# Reading a minibinder's interface with a DinB-like protein

The target is a DinB-like domain-containing protein from Armatimonadota, possibly a single domain of it.

Target sequence: MSCDFAASYALCRGRFDQELADLTDAQMQWRMYPGSLSIGEMALHLAGVEIWFIHQMNGQPIPAEYQLLVSCATEGVVNDNPFPIPTPEITAAKVKEALATARGLVDPVVSNPTDAQRAATIQSALGPIIDGTGALARIAFHPGYHHGQAYQMRMHPDFPA

Its binding site combines helices, strands and loops, and is met here by an 80-residue minibinder.

Starting binder: SDPVFDLIENLKNVPDPQALSMVFQVTLQIKINPDPEIRAEALDALEEKLKEPEVAKKFSPRGLAIVFDTVKQWKKILSQ

Predicted complex (target, then binder):
């Protein structure tokens, strides 16, 4: 039986991905305020959190190829460290690749989570330890949260054309 | 010895912008270890490593609070 979070994830992640689909590199890299996240950084952070939660739910270590992206779940977001990926490297192509990679890991889990995945103990990016059901709820919520932020940024009069 | 202790030792070499993420990944390696004695030893070793100046300096005060609270939470969970 499908998980109820699957419908929420499909809606929220679909709208987030659609919002970003035609953005240029300059639009991905633009900041509303000094020290705020760009849309590209929000997307890499979203992908990093998804990969981080899924590996924990599966009881798997983070593969080397995902370690930089997973660091975007915390660094420069929940602390004052610089964002792990420099702004000029945050291209539309790399953002879309990261989002697609993370979604490929999430879709099979959110569609039909096992009892072990639901019961897993999860280190959240914000610090509290939650269970896998709580992680699924956040996975479904999180793209909607950042979609709202991206939508408002695109309305800003200084947002690049 | 278990590879998790090498990961803990290597925290001093992690670039600062990845330090919090690497502590979290070490806790994942500890959690998935099948041996409860190794899990307890690794949490103690991680806590001591985080007190070393060369490692601690990689974190803001908020980051240090997060990592020490993380170790405390995992000690409680994994002792049950």

The site includes the target's helical residues W52, Q56, S71 and T74, loops around G59–I62 and E75–P84, and a strand-and-loop segment at T121–I129. Structures and outcomes alike are computed, so experiments might show different binding effects.

Each design is compared with the baseline, the best design so far. Residues belong to the binder unless identified as the target's.

## Helix 2 and the loop before it

Q: If P17S/Q29N were made, would binding to the target suffer?

A: No, binding is predicted to improve. In the loop, P17 rests against target P82, whereas S17 meets target P84. Position 29 in helix 2 only grazes target P61 with either side chain, while I32 gains contact with that proline. Serine may let the loop settle more freely, though neither substitution is tested alone. Both enter the baseline.

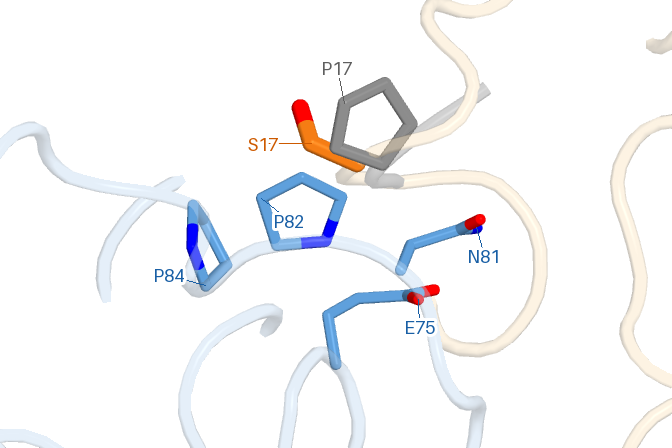
P17S near target N81, P82 and P84, with the old side chain in gray, the new one in orange and target residues in blue. Dashes in these pictures mark polar contacts in a single prediction; the text goes by what most predictions agree on, which may be fewer bonds.

Q: How does Q18Y/L28I alter the way the binder recognises the target?

A: Predicted recognition worsens sharply. Loop position 18 trades target S71 for target P84, while I28 in helix 2 keeps leucine's partners, target W52 and Q56. A19 loses its backbone hydrogen bond to target E75, and L20 leaves target V78 and N79, suggesting that the start of helix 2 sits less well. The baseline stays.

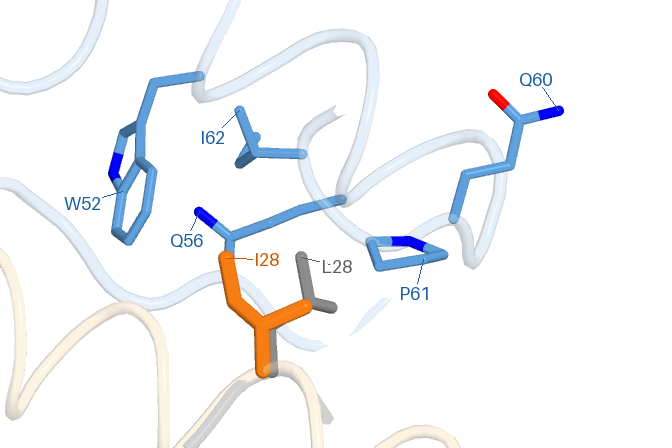
L28I beside target W52 and Q56.

Q: Suppose someone swapped in S21A/T70H. Would that be an upgrade for binding?

A: No, a large predicted downgrade. In helix 2, A21 keeps serine's contact with target S71 and its backbone hydrogen bond to target E75. In helix 5, H70 adds hydrogen bonds to target Q123 and the backbone of target G127. However, A19 loses its bond to target E75, and the backbone bond to target N81 shifts from D16 to S17. This rearrangement may outweigh the gains, and neither substitution is kept.

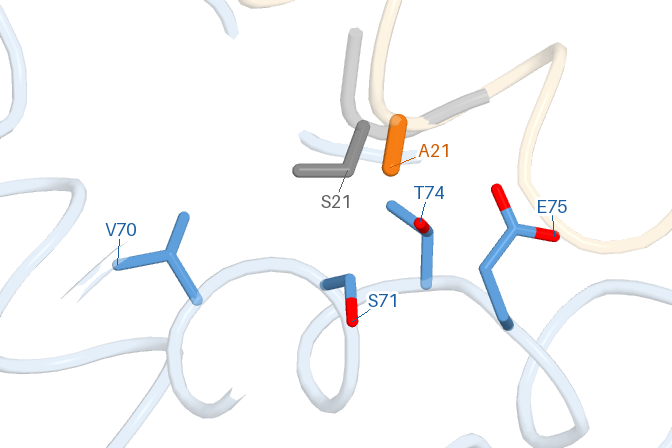
S21A among target V70, S71, T74 and E75.

Q: Evaluate Q18K/L28Y: better binder, worse binder, or equivalent?

A: A much worse binder, as modelled. K18 gives up glutamine's packing against target S71. Y28 still meets target W52 and Q56 and adds hydrogen bonds to the target backbone at H55 and Q60. Yet F24, Q25 and I32 lose target A125, I62 and G59, respectively, so the larger ring may displace its helix neighbours. The baseline stands.

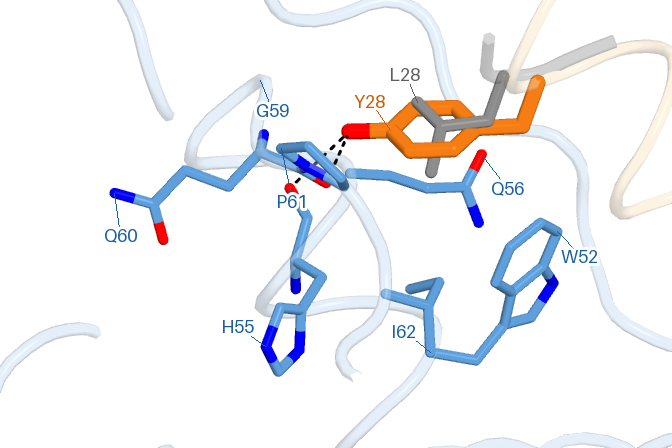
L28Y with target W52, H55, Q56 and Q60.

Q: If S21M/W74M were made, would binding suffer?

A: Yes, predicted binding suffers badly. M21 reaches beyond serine's contacts to target W52 and V70. In helix 5, M74 touches target Q123 but lacks tryptophan's hydrogen bond to it and its packing against target T121 and I129. F24 also loses target Q123. Removing the broad indole ring, crowding position 21, or both could be responsible. The pair is dropped.

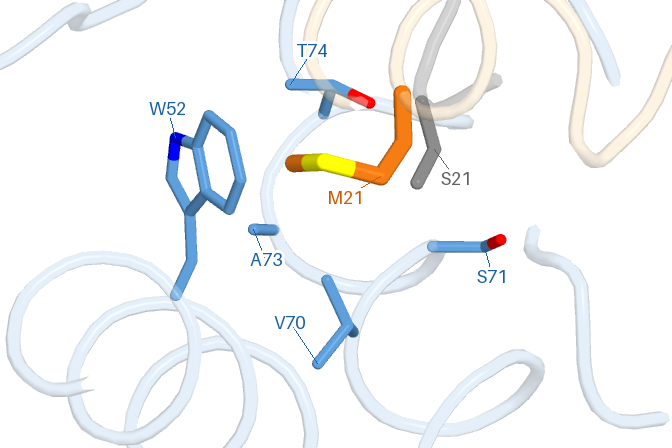
S21M beside target W52, V70 and S71.

Q: How does N13D/S21G alter recognition of the target?

A: Recognition is predicted to worsen. Position 13, in helix 1, has no lasting target contact in either form. G21 keeps the backbone hydrogen bond to target E75 but loses the packing against target S71. Glycine also tends to destabilise helices, which may contribute. The baseline is unchanged.

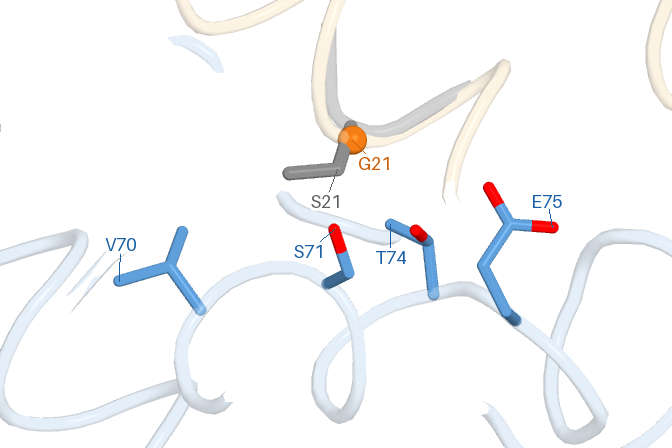
S21G near target S71 and E75.

## The end of helix 2, with helix 5

Q: Suppose someone swapped in I32V/R62M. Would that be an upgrade?

A: No, the prediction is more of a wash. The shorter V32 keeps target G59 but loses target P61, and M62 in helix 5 gives up arginine's contact with target V78. Among other shifts, L28 picks up target P61 and S17 picks up target P82, perhaps offsetting the losses. Neither substitution is carried forward.

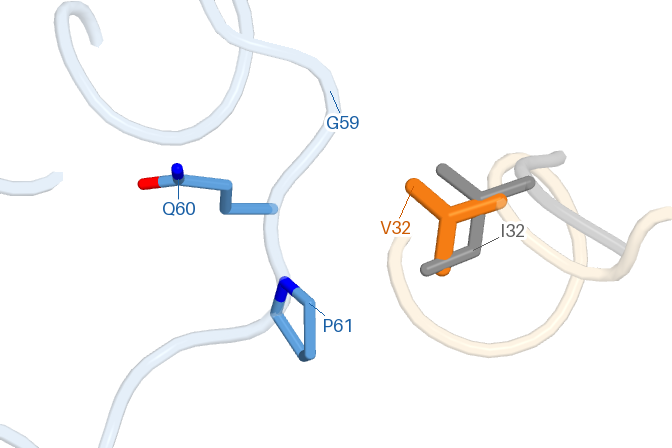
I32V beside target G59, Q60 and P61.

## The middle of the interface and its flanking loops

Q: Evaluate F24Y/K31M: better binder, worse binder, or equivalent?

A: A worse binder, by prediction. In the baseline, F24 nestles among target W52, T74, Q123 and A125, and K31 hydrogen-bonds to the backbone of target T121. The variant docks differently: Y24 meets target C12, G144 and H147, hydrogen-bonding to the last, while M31 merely brushes target S8. The added hydroxyl or the missing amine may disfavour the original placement. The baseline remains.

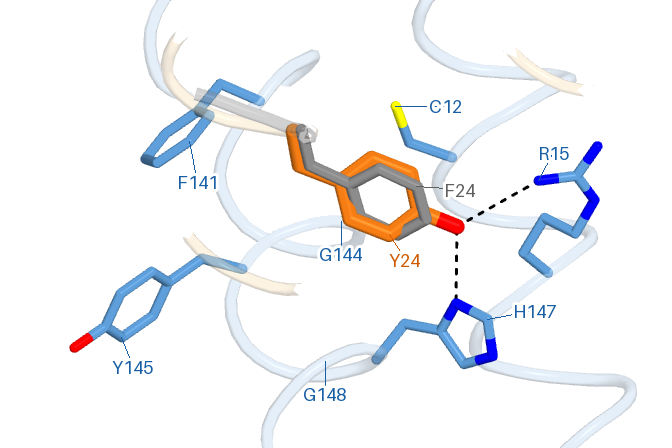
F24Y near target C12, G144 and H147, with the old binder laid onto the new pose.

Q: If A19S/T70S were made, would binding suffer?

A: No, it is expected to improve. S19 exchanges alanine's backbone hydrogen bond to target E75 for a hydrogen bond to target N81. S70 hydrogen-bonds to target Q123, which threonine only rests against. Small hydroxyl side chains appear to suit these two target amides, even though L20 loses target V78 and N79. Both substitutions join the baseline.

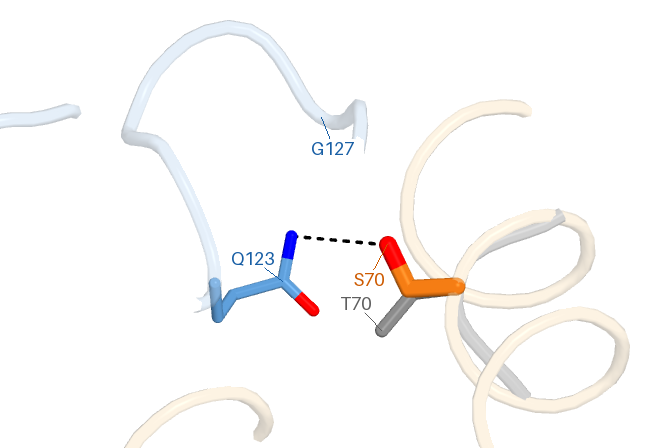
T70S beside target Q123 and G127.

Q: How does D16R/V67A alter the way the binder recognises the target?

A: Computed recognition improves. In the loop, R16 keeps aspartate's backbone hydrogen bond to target N81 and adds packing and further hydrogen bonding there. Position 67 in helix 5 makes no consistent target contact before or after. New hydrogen bonds also link Q25 to target Q67, and K31 and S60 to the backbones of target Q56 and D80, respectively. Arginine's reach plausibly helps, although A67 could act indirectly. The baseline takes both.

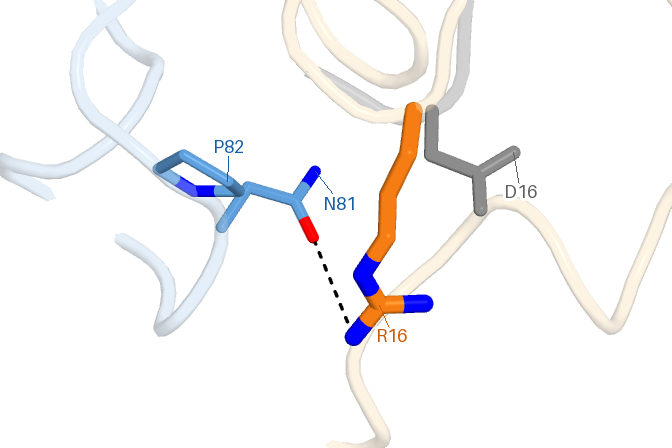
D16R next to target N81 and P82.

Q: Suppose someone swapped in S21L/I66T. Would that be an upgrade?

A: No, a steep downgrade is predicted. Like methionine, L21 extends to target W52 and V70, perhaps crowding a space that suits serine. In helix 5, T66 loses isoleucine's hydrophobic contact with target V78 and only skims target G127. K31 also loses its bond to the backbone of target Q56. The baseline holds.

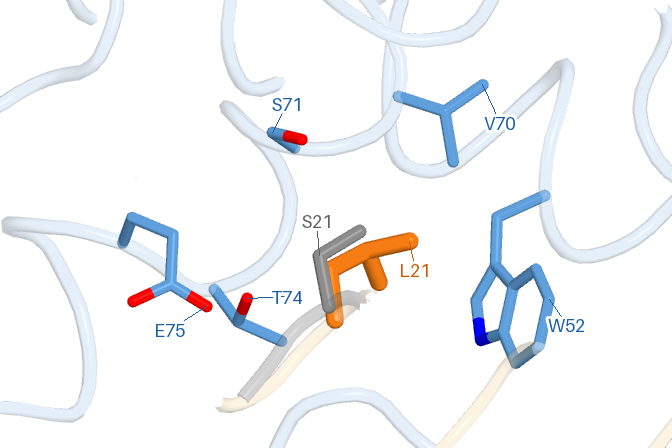
S21L among target W52, V70 and S71.

Q: Evaluate F24R/L28I: better binder, worse binder, or equivalent?

A: A far worse binder in the prediction. R24 keeps target W52 and Q123 but replaces packing against target T74 and A125 with hydrogen bonds to the target backbone at S124 and A125. These may not repay the cost of partly burying a charge. I28 again retains leucine's partners, while K31 loses its bond to target Q56. Neither substitution is kept.

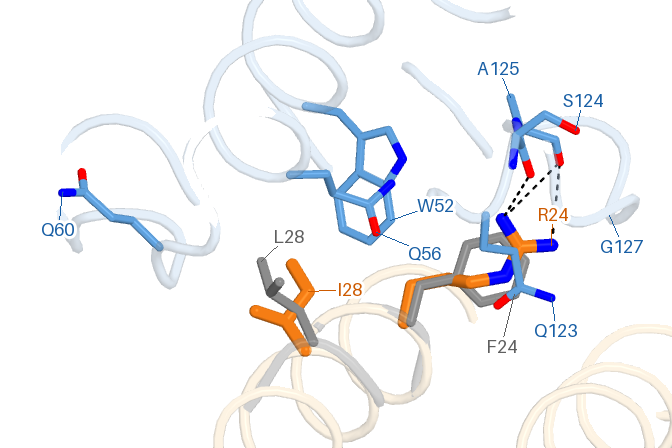
F24R/L28I with target W52, Q56, Q123, S124 and A125.

Q: If F24H/S60H were made, would binding suffer?

A: Yes, it is predicted to suffer. H24 still touches target W52 and Q123 but loses target T74 and A125. In the loop before helix 5, H60 stays against target D80, trading serine's hydrogen bond there for backbone bonds to target N79 and N81. The smaller, more polar ring at position 24 probably fills phenylalanine's space less well. The baseline stays.

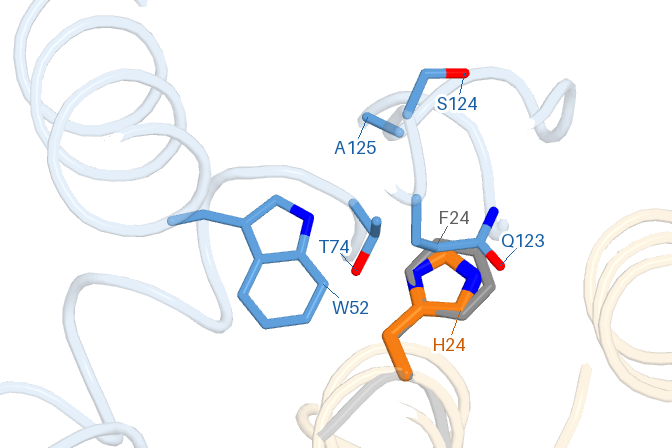
F24H among target W52, T74, Q123 and A125.

## Along helix 2, from its leading loop to its far end

Q: How does R16N/K31I alter recognition of the target?

A: Predicted recognition worsens greatly. The variant cannot be placed reliably on the target, so its contacts are unknown. Asparagine lacks the reach of R16 along target N81, and isoleucine cannot supply K31's hydrogen bonds to the target backbone at Q56 and T121. Either loss could matter, and the pair is dropped.

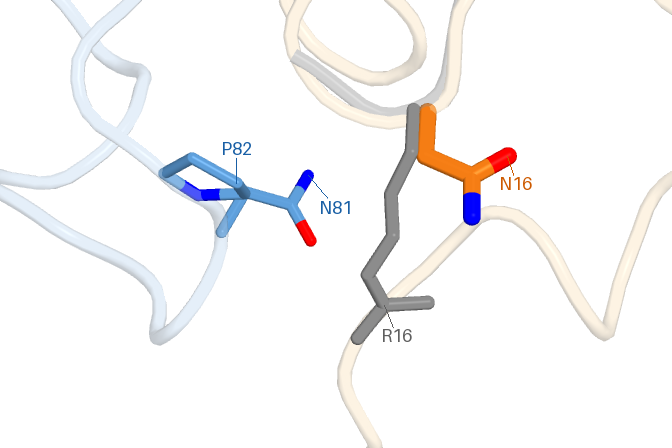
R16N near target N81 and P82, with the variant laid onto the earlier design's pose.

Q: Suppose someone swapped in R16D/L28Y. Would that be an upgrade?

A: No, a major computed downgrade. No dependable bound arrangement emerges to show what replaces R16's contacts with target N81 or L28's with target W52 and Q56. Earlier baselines accommodate D16, whereas Y28 also appears in the poorly ranked Q18K/L28Y, so tyrosine is the likelier, though unproven, cause. The baseline stands.

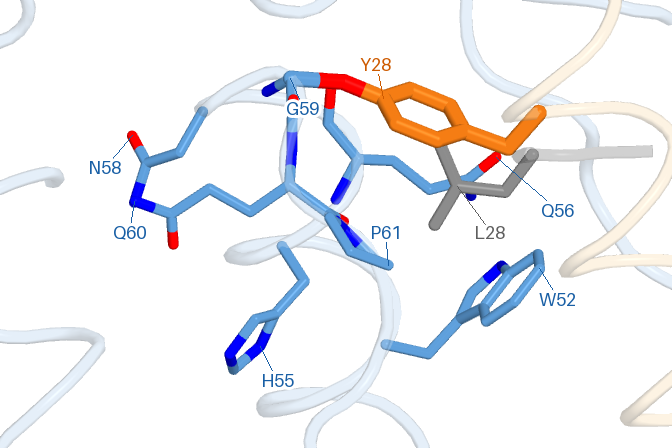
L28Y shown with target W52, Q56 and Q60.

Q: Evaluate Q18H/I32Y: better binder, worse binder, or equivalent?

A: A worse binder, as computed. H18 settles against target S71, which glutamine only grazes in this baseline. Y32 keeps target G59 and P61 and adds target Q60, hydrogen-bonding to its backbone. K31 loses its bond to target Q56, but otherwise the contacts do little to explain the decline. Neither substitution is carried forward.

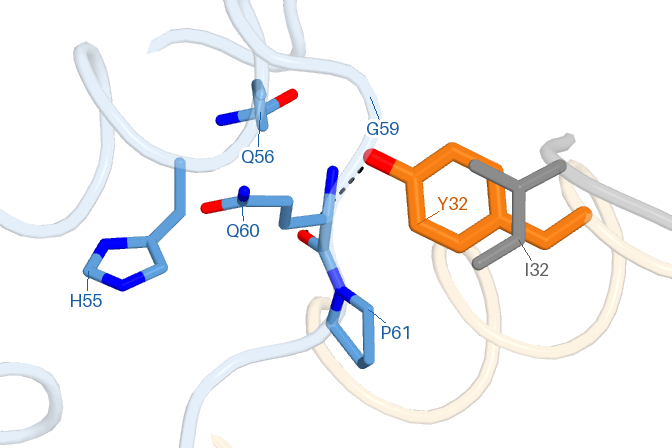
I32Y beside target G59, Q60 and P61.

## The whole interface

The best design carries D16R/P17S/A19S/Q29N/V67A/T70S. It is predicted to bind far better than the start, with a confidently modelled interface.

Final binder: SDPVFDLIENLKNVPRSQSLSMVFQVTLNIKINPDPEIRAEALDALEEKLKEPEVAKKFSPRGLAIAFDSVKQWKKILSQ

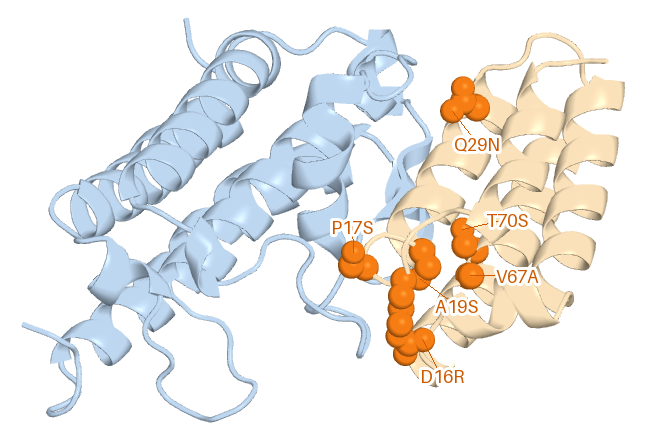
The final complex, with the target in pale blue, the binder in pale orange and side chains that differ from the start as orange spheres.

Along helix 2, the predictions favour phenylalanine at 24 and leucine at 28 against target W52, a small serine at 21 beside target S71, and lysine at 31 to hydrogen-bond with the target backbone. Toward target N81, they favour the hydrogen-bonding side chains of R16 and S19, with serine at 17 between them. In helix 5, they favour hydrophobic I66 against target V78, a small hydroxyl at 70 for target Q123, and the broad ring of W74, with Q73 and I77 also covering target I129.

Because substitutions come in pairs, these individual preferences are inferences. The predictions argue against shrinking or enlarging S21, making F24 more polar, putting isoleucine or tyrosine at 28, and making K31 hydrophobic. Extra contacts alone are a poor guide, particularly when neighbouring residues lose theirs.